# Nanobody variants against a PA2169 family protein

The target was a PA2169 family four-helix-bundle protein from Flavobacterium sp.

Target sequence: MDIEKTIEAFNSLIVINNDRIEGYKTAEAEAKETDLKMLFSDFMETSVQNRKELVAEVKRLDGTPDEGTRVTGKFFRVWMDVKASFTGNDRKAILESCEYGENVILDNYKNILIQDHQDTNSVEQDLLNKQYALLKVDHDKVKQLIEAIEHEKRLTE

Starting nanobody (VHH), numbered sequentially along the chain: EVQLVESGGGVVQPGGSLRLSCAASGFDLSLYGMSWVRQAPGKGPEWVSRINRSGDSTYYADSVKGRFTISRDNSKNTLYLQMNSLRPEDTALYYCARWWGFEVPTESSSQGTLVTVSS

A model of the two together, with the target as the first chain:
């Protein structure tokens, strides 16, 4: 992947991580359950670190980091759905909305990694693979909590 | 193969201190938030403490707050629990877990490390 396309790809991921930070900052502030507050704080910190690394790499490539968020778009809609779920005070609905958002960001990382797979040892690929792995752990945590709720409901039916 | 091996337990007088270690192998500890859990004789598991991936966010059960400190060294793939001002009610089998919530099964192949606080 050439330098200009790398900068564009990394900037798209900076924006997505910014959206995730703001989303989980709001979710953490609005959550009433202690374990959800801790979960959302952890997820926000994942994206804070990811953004920091992406910004540093864009600067190293002599690019200009994109500091914005997407107010109108697919990722904005995800966080509006998460916020709406808190008004219902439904733990499962909240987690399902979070899982959807996590899939969106994972797909963005995956598409960039697949598109540029021709360079097997690039520093940029190693960075994105690491960030993908961290986001995958966050996604798996949400999925496991949803499955625990579903398992418990089956036992009481 | 994912393994978590706890160590550092033993017998200690009330008011004493112990430092527990949890050595991870078969996976990268730095990808995970981590927890300490304890199980006293005849009781169910009790969550003790949690730490995020970087180690800069920690959380404690009220029963141990101010006495216990969770920490990690990602370069050594190791988690720690410093236990100070130990009380007889801290007597338990202590084990570490990847942070999957309080209902996630224990994944360690080890048996934990026993802490006994008695006079």
């Amino acid at each position: 992947m050439d330098i200009e396309k790398t900068i564009e790809a990394f900037n798209s991921l900076i924006v997505i991580n910014n959206d995730r930070i703001e989303g989980y900052k709001t979710a953490e502030a609005e959550a009433k359950e202690t374990d959800l507050k801790m979960l959302f704080s952890d997820f926000m910190e994942t994206s804070v670190q990811n953004r920091k690394e992406l910004v540093a790499e864009v600067k190293r490539l002599d690019g200009t980091p994109d500091e914005g968020t997407r107010v109108t778009g697919k990722f904005f809609r995800v966080w509006m759905d998460v916020k709406a779920s808190f008004t219902g005070n439904d733990r499962k609905a909240i987690l399902e909305s979070c899982e959807y958002g996590e899939n969106v960001i994972l797909d963005n990382y995956k598409n960039i990694l697949i598109q540029d797979h021709q360079d097997t040892n690039s520093v940029e690929q190693d960075l994105l693979n690491k960030q993908y792995a961290l986001l995958k752990v966050d996604h798996d945590k949400v999925k496991q909590l949803i499955e625990a709720i579903e398992h418990e409901k089956r036992l009481t039916e | 193969e994912v393994q978590l091996v706890e160590s550092g337990g033993g017998v200690v007088q009330p008011g004493g201190s112990l430092r527990l270690s949890c050595a991870a192998s078969g996976f990268d500890l730095s990808l995970y938030g981590m927890s300490w859990v304890r199980q006293a004789p005849g009781k169910g598991p009790e969550w003790v403490s949690r730490i995020n991936r970087s180690g800069d966010s920690t959380y404690y059960a009220d029963s141990v707050k101010g006495r216990f400190t969770i920490s990690r060294d990602n370069s050594k793939n190791t988690l720690y629990l410093q236990m100070n001002s130990l009380r007889p009610e801290d007597t338990a089998l202590y084990y570490c877990a990847r942070w999957w919530g309080f209902e996630v099964p224990t994944e360690s192949s080890s048996q934990g490390t026993l802490v006994t606080v008695s006079s």

All structures and effects on binding described here came from computational prediction, not from laboratory measurement.

## Round 1: Leu31Phe

Leu31Phe in the binder was predicted to reduce affinity relative to the starting design, which served as the first baseline. Neither version could be placed on the target with confidence, so no contacts explained the difference. Leu31 was retained.

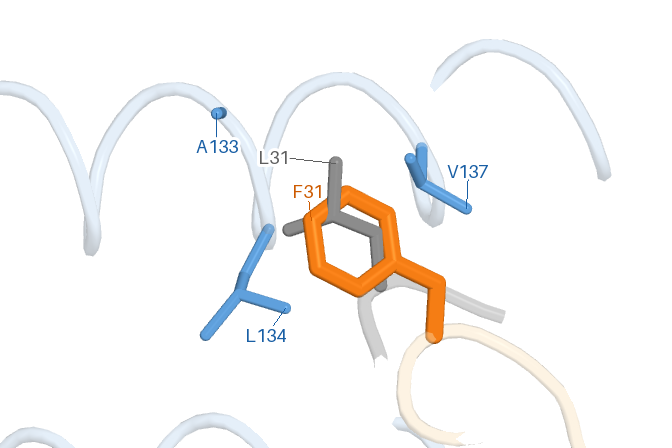
Leu31Phe, with the old side chain in gray, the new one in orange, and target residues Ala133, Leu134 and Val137 in blue. Here and below, any dashes link polar atoms that lie close in one sampled model; the text goes by what most predictions agree on, which may be fewer bonds.

## Round 2: Leu31Met

Leu31Met gave a predicted improvement in binding over the baseline. The leucine version had lacked a reliable pose, whereas Met31 rested against Ala133, Leu134 and Val137, a nonpolar patch on a target helix. Leucine, phenylalanine and methionine are all hydrophobic, so shape probably made the difference: a flexible, unbranched chain may fit this patch better than a branched chain or a rigid ring. Met31 entered the baseline.

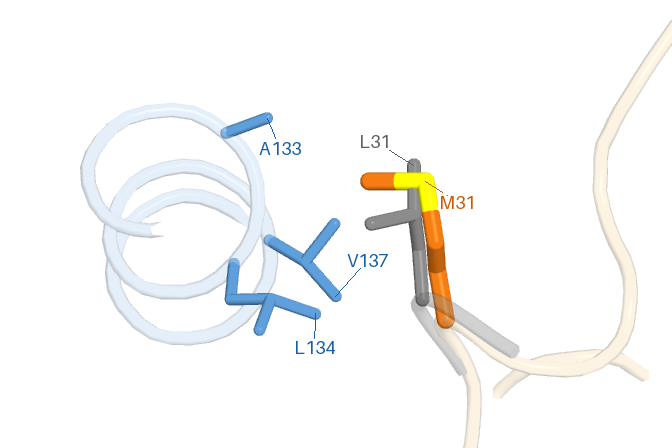
Leu31Met beside target residues Ala133, Leu134 and Val137.

## Round 3: Trp100Val

For predicted binding, Trp100Val was strongly beneficial. Trp100 had lain against target Asp35, Met38 and Leu39, with its backbone hydrogen-bonded to target Lys141. The pose shifted in the variant, and Val100 packed against target Lys141, Gln144 and Leu145.

Binder Trp99 left target Val137 and Lys141 for Met38, and binder Tyr59 gained contact with target Thr34. Binder Arg53 also came near the similarly charged target Lys141, a possible cost. Removing one of two adjacent tryptophans may have let the whole loop settle more favorably, so the gain need not have come from valine's own contacts. Val100 was carried forward.

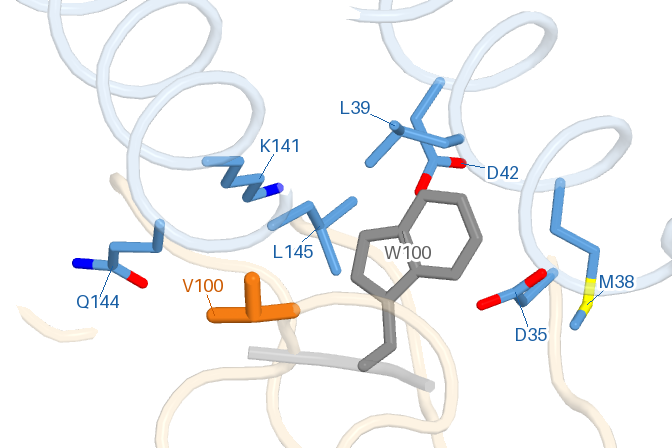
Trp100Val with target residues including Asp35, Met38, Leu39, Lys141, Gln144 and Leu145.

## Round 4: Gly101Pro

With Gly101Pro, the binder was expected to bind much less tightly. Gly101 had only grazed target Asp35, yet the proline variant had no dependable placement. Glycine permits backbone angles that proline's ring forbids, and the loop may have needed that freedom. The baseline kept Gly101.

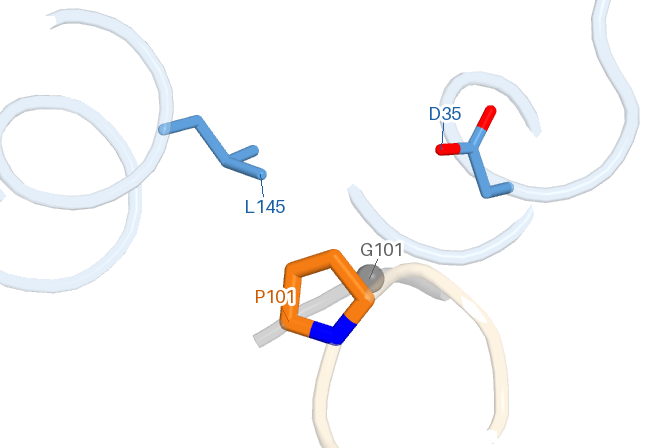
Gly101Pro with target residues Asp35 and Leu145.

## Round 5: Ser54Lys

Ser54Lys was modelled as a strongly affinity-reducing mutation. Ser54 had made marginal contact with target Glu45, and with lysine the complex became uncertain. Although lysine could in principle pair with glutamate, its long side chain may have been hard to accommodate here. The mutation was dropped.

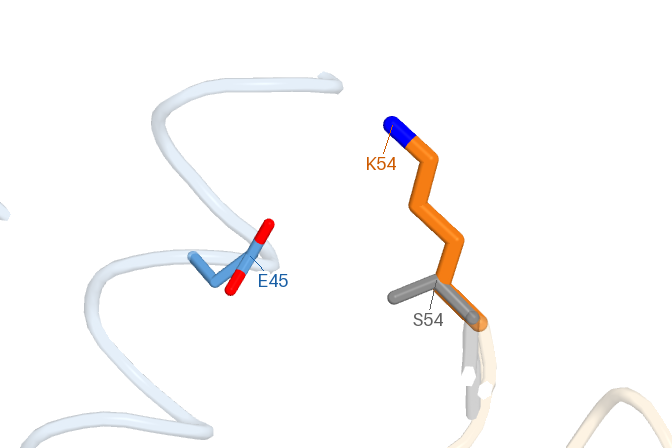
Ser54Lys, laid onto the earlier design's pose, near target Glu45.

## Round 6: Gly33Gln

Gly33Gln yielded a far poorer predicted binder than the baseline. Gly33 had lightly touched target Lys141, and the glutamine variant could not be positioned reliably. Adding a side chain where there had been none may have crowded the interface or the neighboring binder loops. Gly33 stayed.

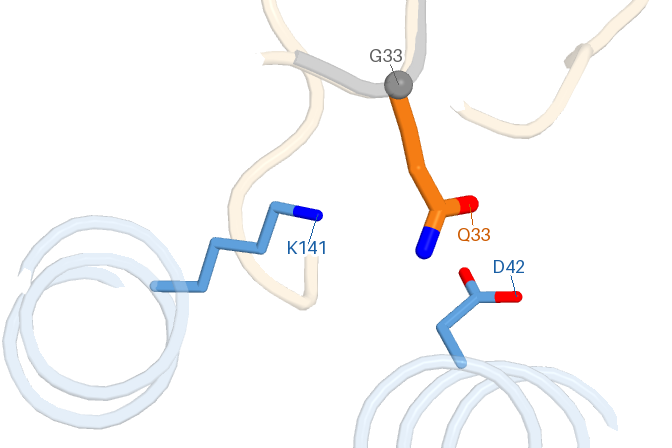
Gly33Gln, superimposed on the earlier design's pose, with target Asp42 and Lys141.

## Round 7: Phe102Tyr

Phe102Tyr was very harmful to computed binding. Phe102 had packed against target Thr34, Asp35 and Met38 while its backbone hydrogen-bonded to Asp35. No convincing pose emerged with tyrosine. Its only addition is a hydroxyl group, which suggested that the site tolerated extra polarity or length poorly. The baseline was unchanged.

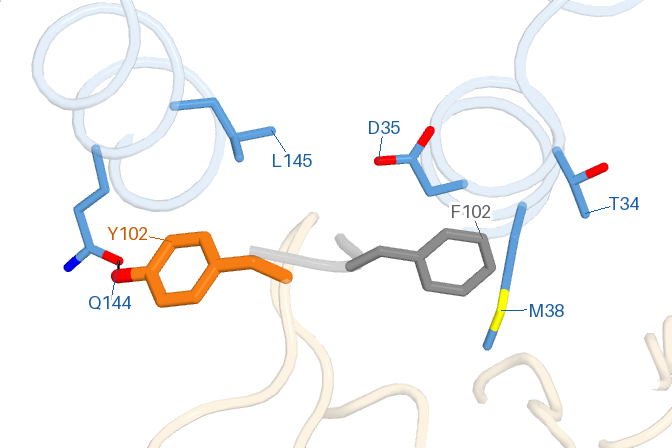
Phe102Tyr with target residues Thr34, Asp35, Met38, Gln144 and Leu145.

## Round 8: Arg53Tyr

With Arg53Tyr, much weaker binding was expected. Arg53 had formed a salt bridge with target Asp138, hydrogen-bonded to target Thr46 and the backbone of target Leu134, and packed against Leu134. The tyrosine variant lacked a well-defined binding position.

Tyrosine removed the positive charge near target Lys141, but a neutral ring cannot replace a salt bridge or donate hydrogen bonds as widely as arginine. Those interactions apparently outweighed any repulsion, and Arg53 was kept.

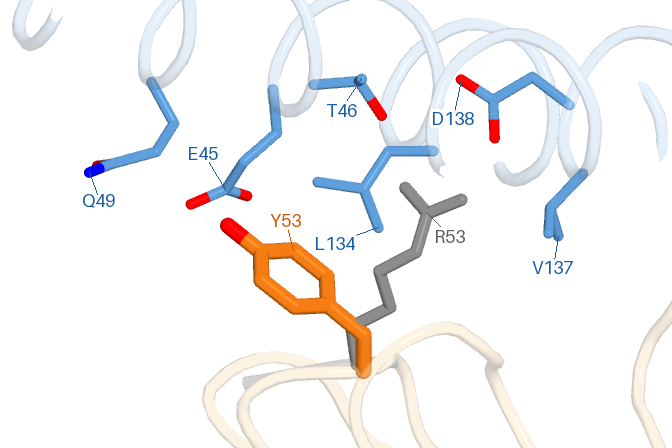
Arg53Tyr, laid onto the earlier design's pose, with target residues including Thr46, Leu134 and Asp138.

## Round 9: Phe102Asn

Phe102Asn was predicted to lower affinity sharply. Phenylalanine had covered target Thr34, Asp35 and Met38, whereas asparagine left the pose unresolved. The backbone group that bonded to Asp35 was still present, so the likelier cause was the exchange of a broad nonpolar ring for a small polar amide. The mutation was not adopted.

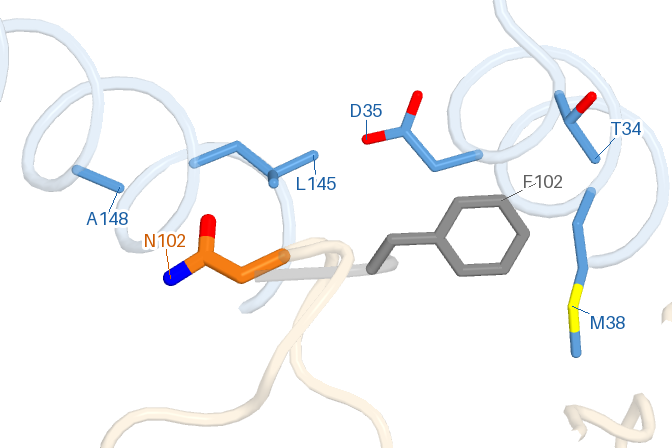
Phe102Asn with target residues Thr34, Asp35, Met38, Leu145 and Ala148.

## Round 10: Phe102His

Phe102His made a much worse binder than the baseline in the predictions. No trustworthy arrangement replaced the phenylalanine contacts with target Thr34, Asp35 and Met38. Histidine is aromatic but smaller and more polar. Taken with the tyrosine result, this implied that a flat ring alone was insufficient. Phe102 remained.

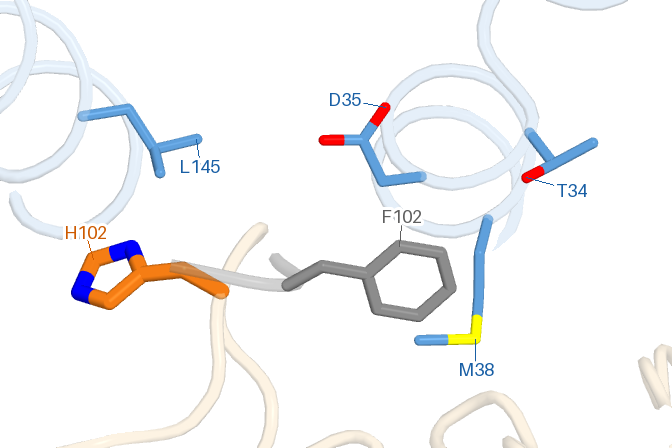
Phe102His with target residues Thr34, Asp35, Met38 and Leu145.

## Round 11: Asp56Ser

For modelled binding, Asp56Ser was beneficial. Asp56 had held a negative charge close to target Glu45, whereas Ser56 formed a hydrogen bond with that residue. The small, neutral hydroxyl side chain plausibly helped both by relieving repulsion and by giving the carboxylate a donor. Ser56 joined Met31 and Val100 in the baseline.

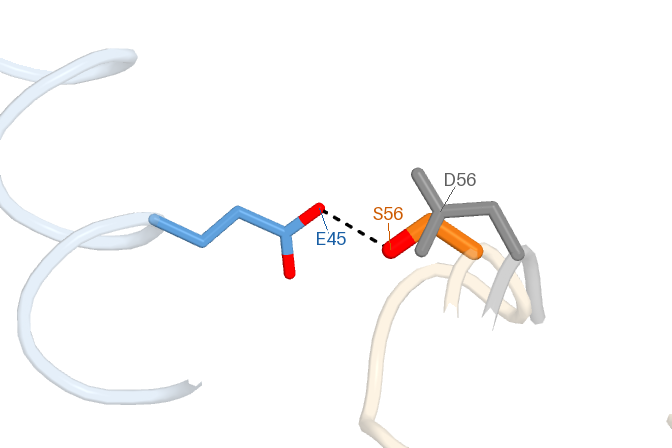
Asp56Ser beside target Glu45.

## Round 12: Trp99Tyr

With Trp99Tyr, the binder was expected to hold the target far less tightly. Trp99 had rested on target Asp35, Met38 and Leu39, and the tyrosine variant could not be placed with any certainty. The larger indole ring probably covered this partly hydrophobic stretch of helix in a way that tyrosine could not. Trp99 was retained.

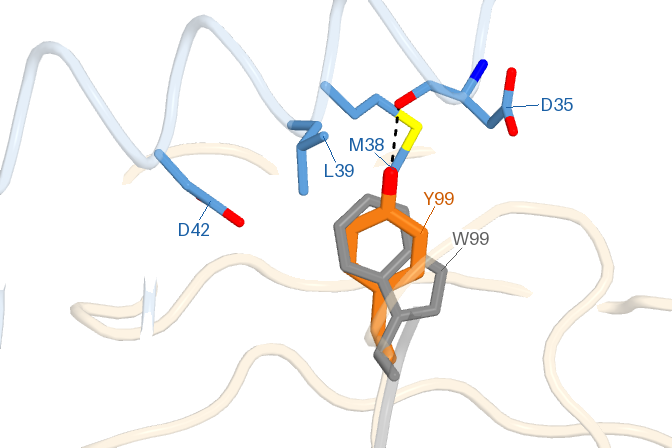
Trp99Tyr with target residues Asp35, Met38, Leu39 and Asp42.

## Round 13: Gly101Pro

Gly101Pro, now made on the baseline containing Ser56, was computed to reduce affinity. This time a shifted pose was obtained, in which Pro101 packed against target Asp35 and Leu145, whereas glycine had only brushed Asp35.

Binder Arg53 gained packing with target Asp42 and a hydrogen bond to its backbone, and binder Phe102 reached target Leu36. However, binder Met31, Tyr32 and Arg53 lost their packing against target Ala133, Val137 and Leu134, respectively. The stiffer loop seemed to gain local contact at the expense of the fit elsewhere. Gly101 was again kept.

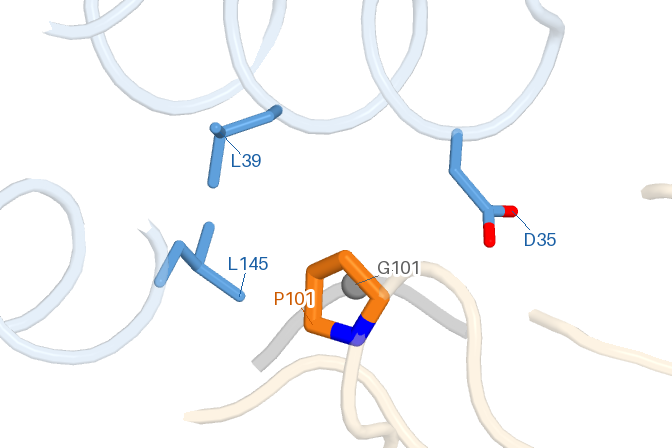
Gly101Pro with target residues Asp35, Leu39 and Leu145.

## Round 14: Thr106Ile

Thr106Ile left predicted binding about on par with the baseline. Neither threonine nor isoleucine made persistent contact with the target, so the added hydrophobic surface presumably had no partner there. The baseline kept Thr106.

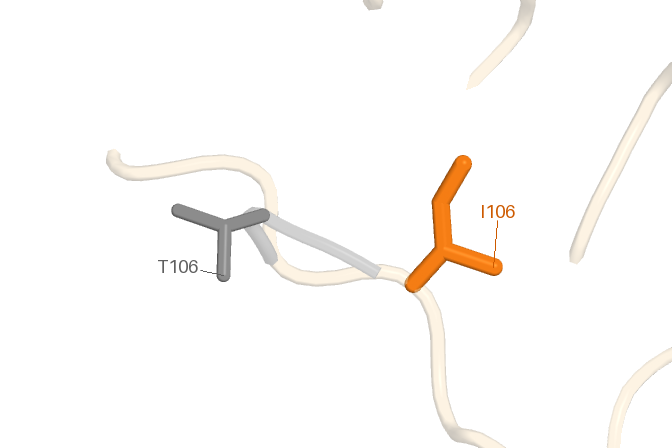
Thr106Ile, with the old binder laid onto the new pose and no target residue close enough to be drawn.

## Round 15: Phe102Glu

Phe102Glu was highly detrimental to predicted binding. The phenylalanine ring had sat against target Thr34, Asp35 and Met38, and with glutamate no reliable complex was found. Loss of nonpolar packing was a likely cause, possibly compounded by a negative charge next to Asp35. The mutation was discarded.

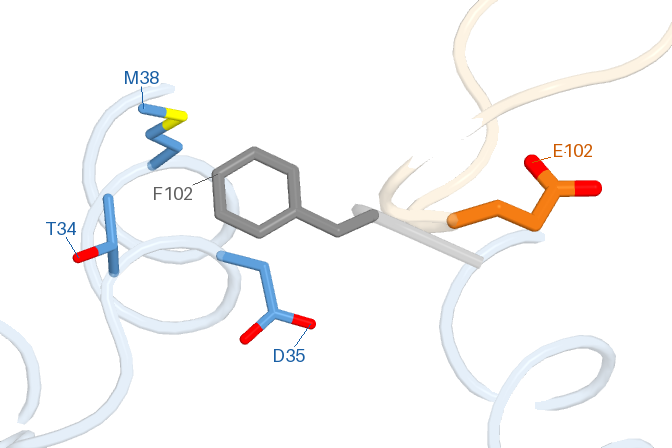
Phe102Glu with target residues Thr34, Asp35 and Met38.

## Leu31Met+Trp100Val+Asp56Ser

The highest-ranked design was Leu31Met+Trp100Val+Asp56Ser. It was predicted to bind far better than the starting nanobody, although its interface was modelled with only moderate confidence.

Final sequence: EVQLVESGGGVVQPGGSLRLSCAASGFDLSMYGMSWVRQAPGKGPEWVSRINRSGSSTYYADSVKGRFTISRDNSKNTLYLQMNSLRPEDTALYYCARWVGFEVPTESSSQGTLVTVSS

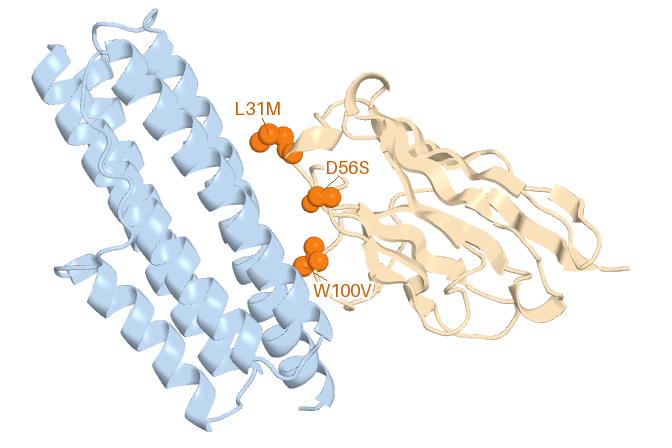
The final complex, with the target in pale blue, the binder in pale orange and the side chains that differ from the start as orange spheres.

## What the predictions favored

The predictions favored a binder with closely fitted nonpolar side chains on three helical patches of the target. On the patch formed by Thr34, Asp35, Met38 and Leu39, they preferred the large rings of binder Trp99 and Phe102. On Ala133, Leu134 and Val137, they preferred flexible binder Met31 to leucine or phenylalanine. Compact binder Val100, which lay against target Gln144 and Leu145, ranked well above tryptophan.

The target's acidic residues were best met by positive charges or neutral hydrogen-bond donors. Binder Arg53 paired with target Asp138, and binder Ser54 and Ser56 both hydrogen-bonded to target Glu45 in the final model. Other binder residues made contacts but were never varied: Arg50 formed a salt bridge with target Asp42, Asn52 bonded to Glu45, Tyr32 packed against Val137, and Tyr59 lay on Thr34 and Met38.

In the binder, the predictions disfavored a negative charge at position 56, lysine at 54, and tyrosine in place of Arg53 or Trp99. They also went against every more polar replacement tried for Phe102, against glutamine at Gly33 and against proline at Gly101. Small residues with little direct contact were therefore not necessarily free to change, perhaps because they left the room and flexibility that their neighbors needed to reach the target.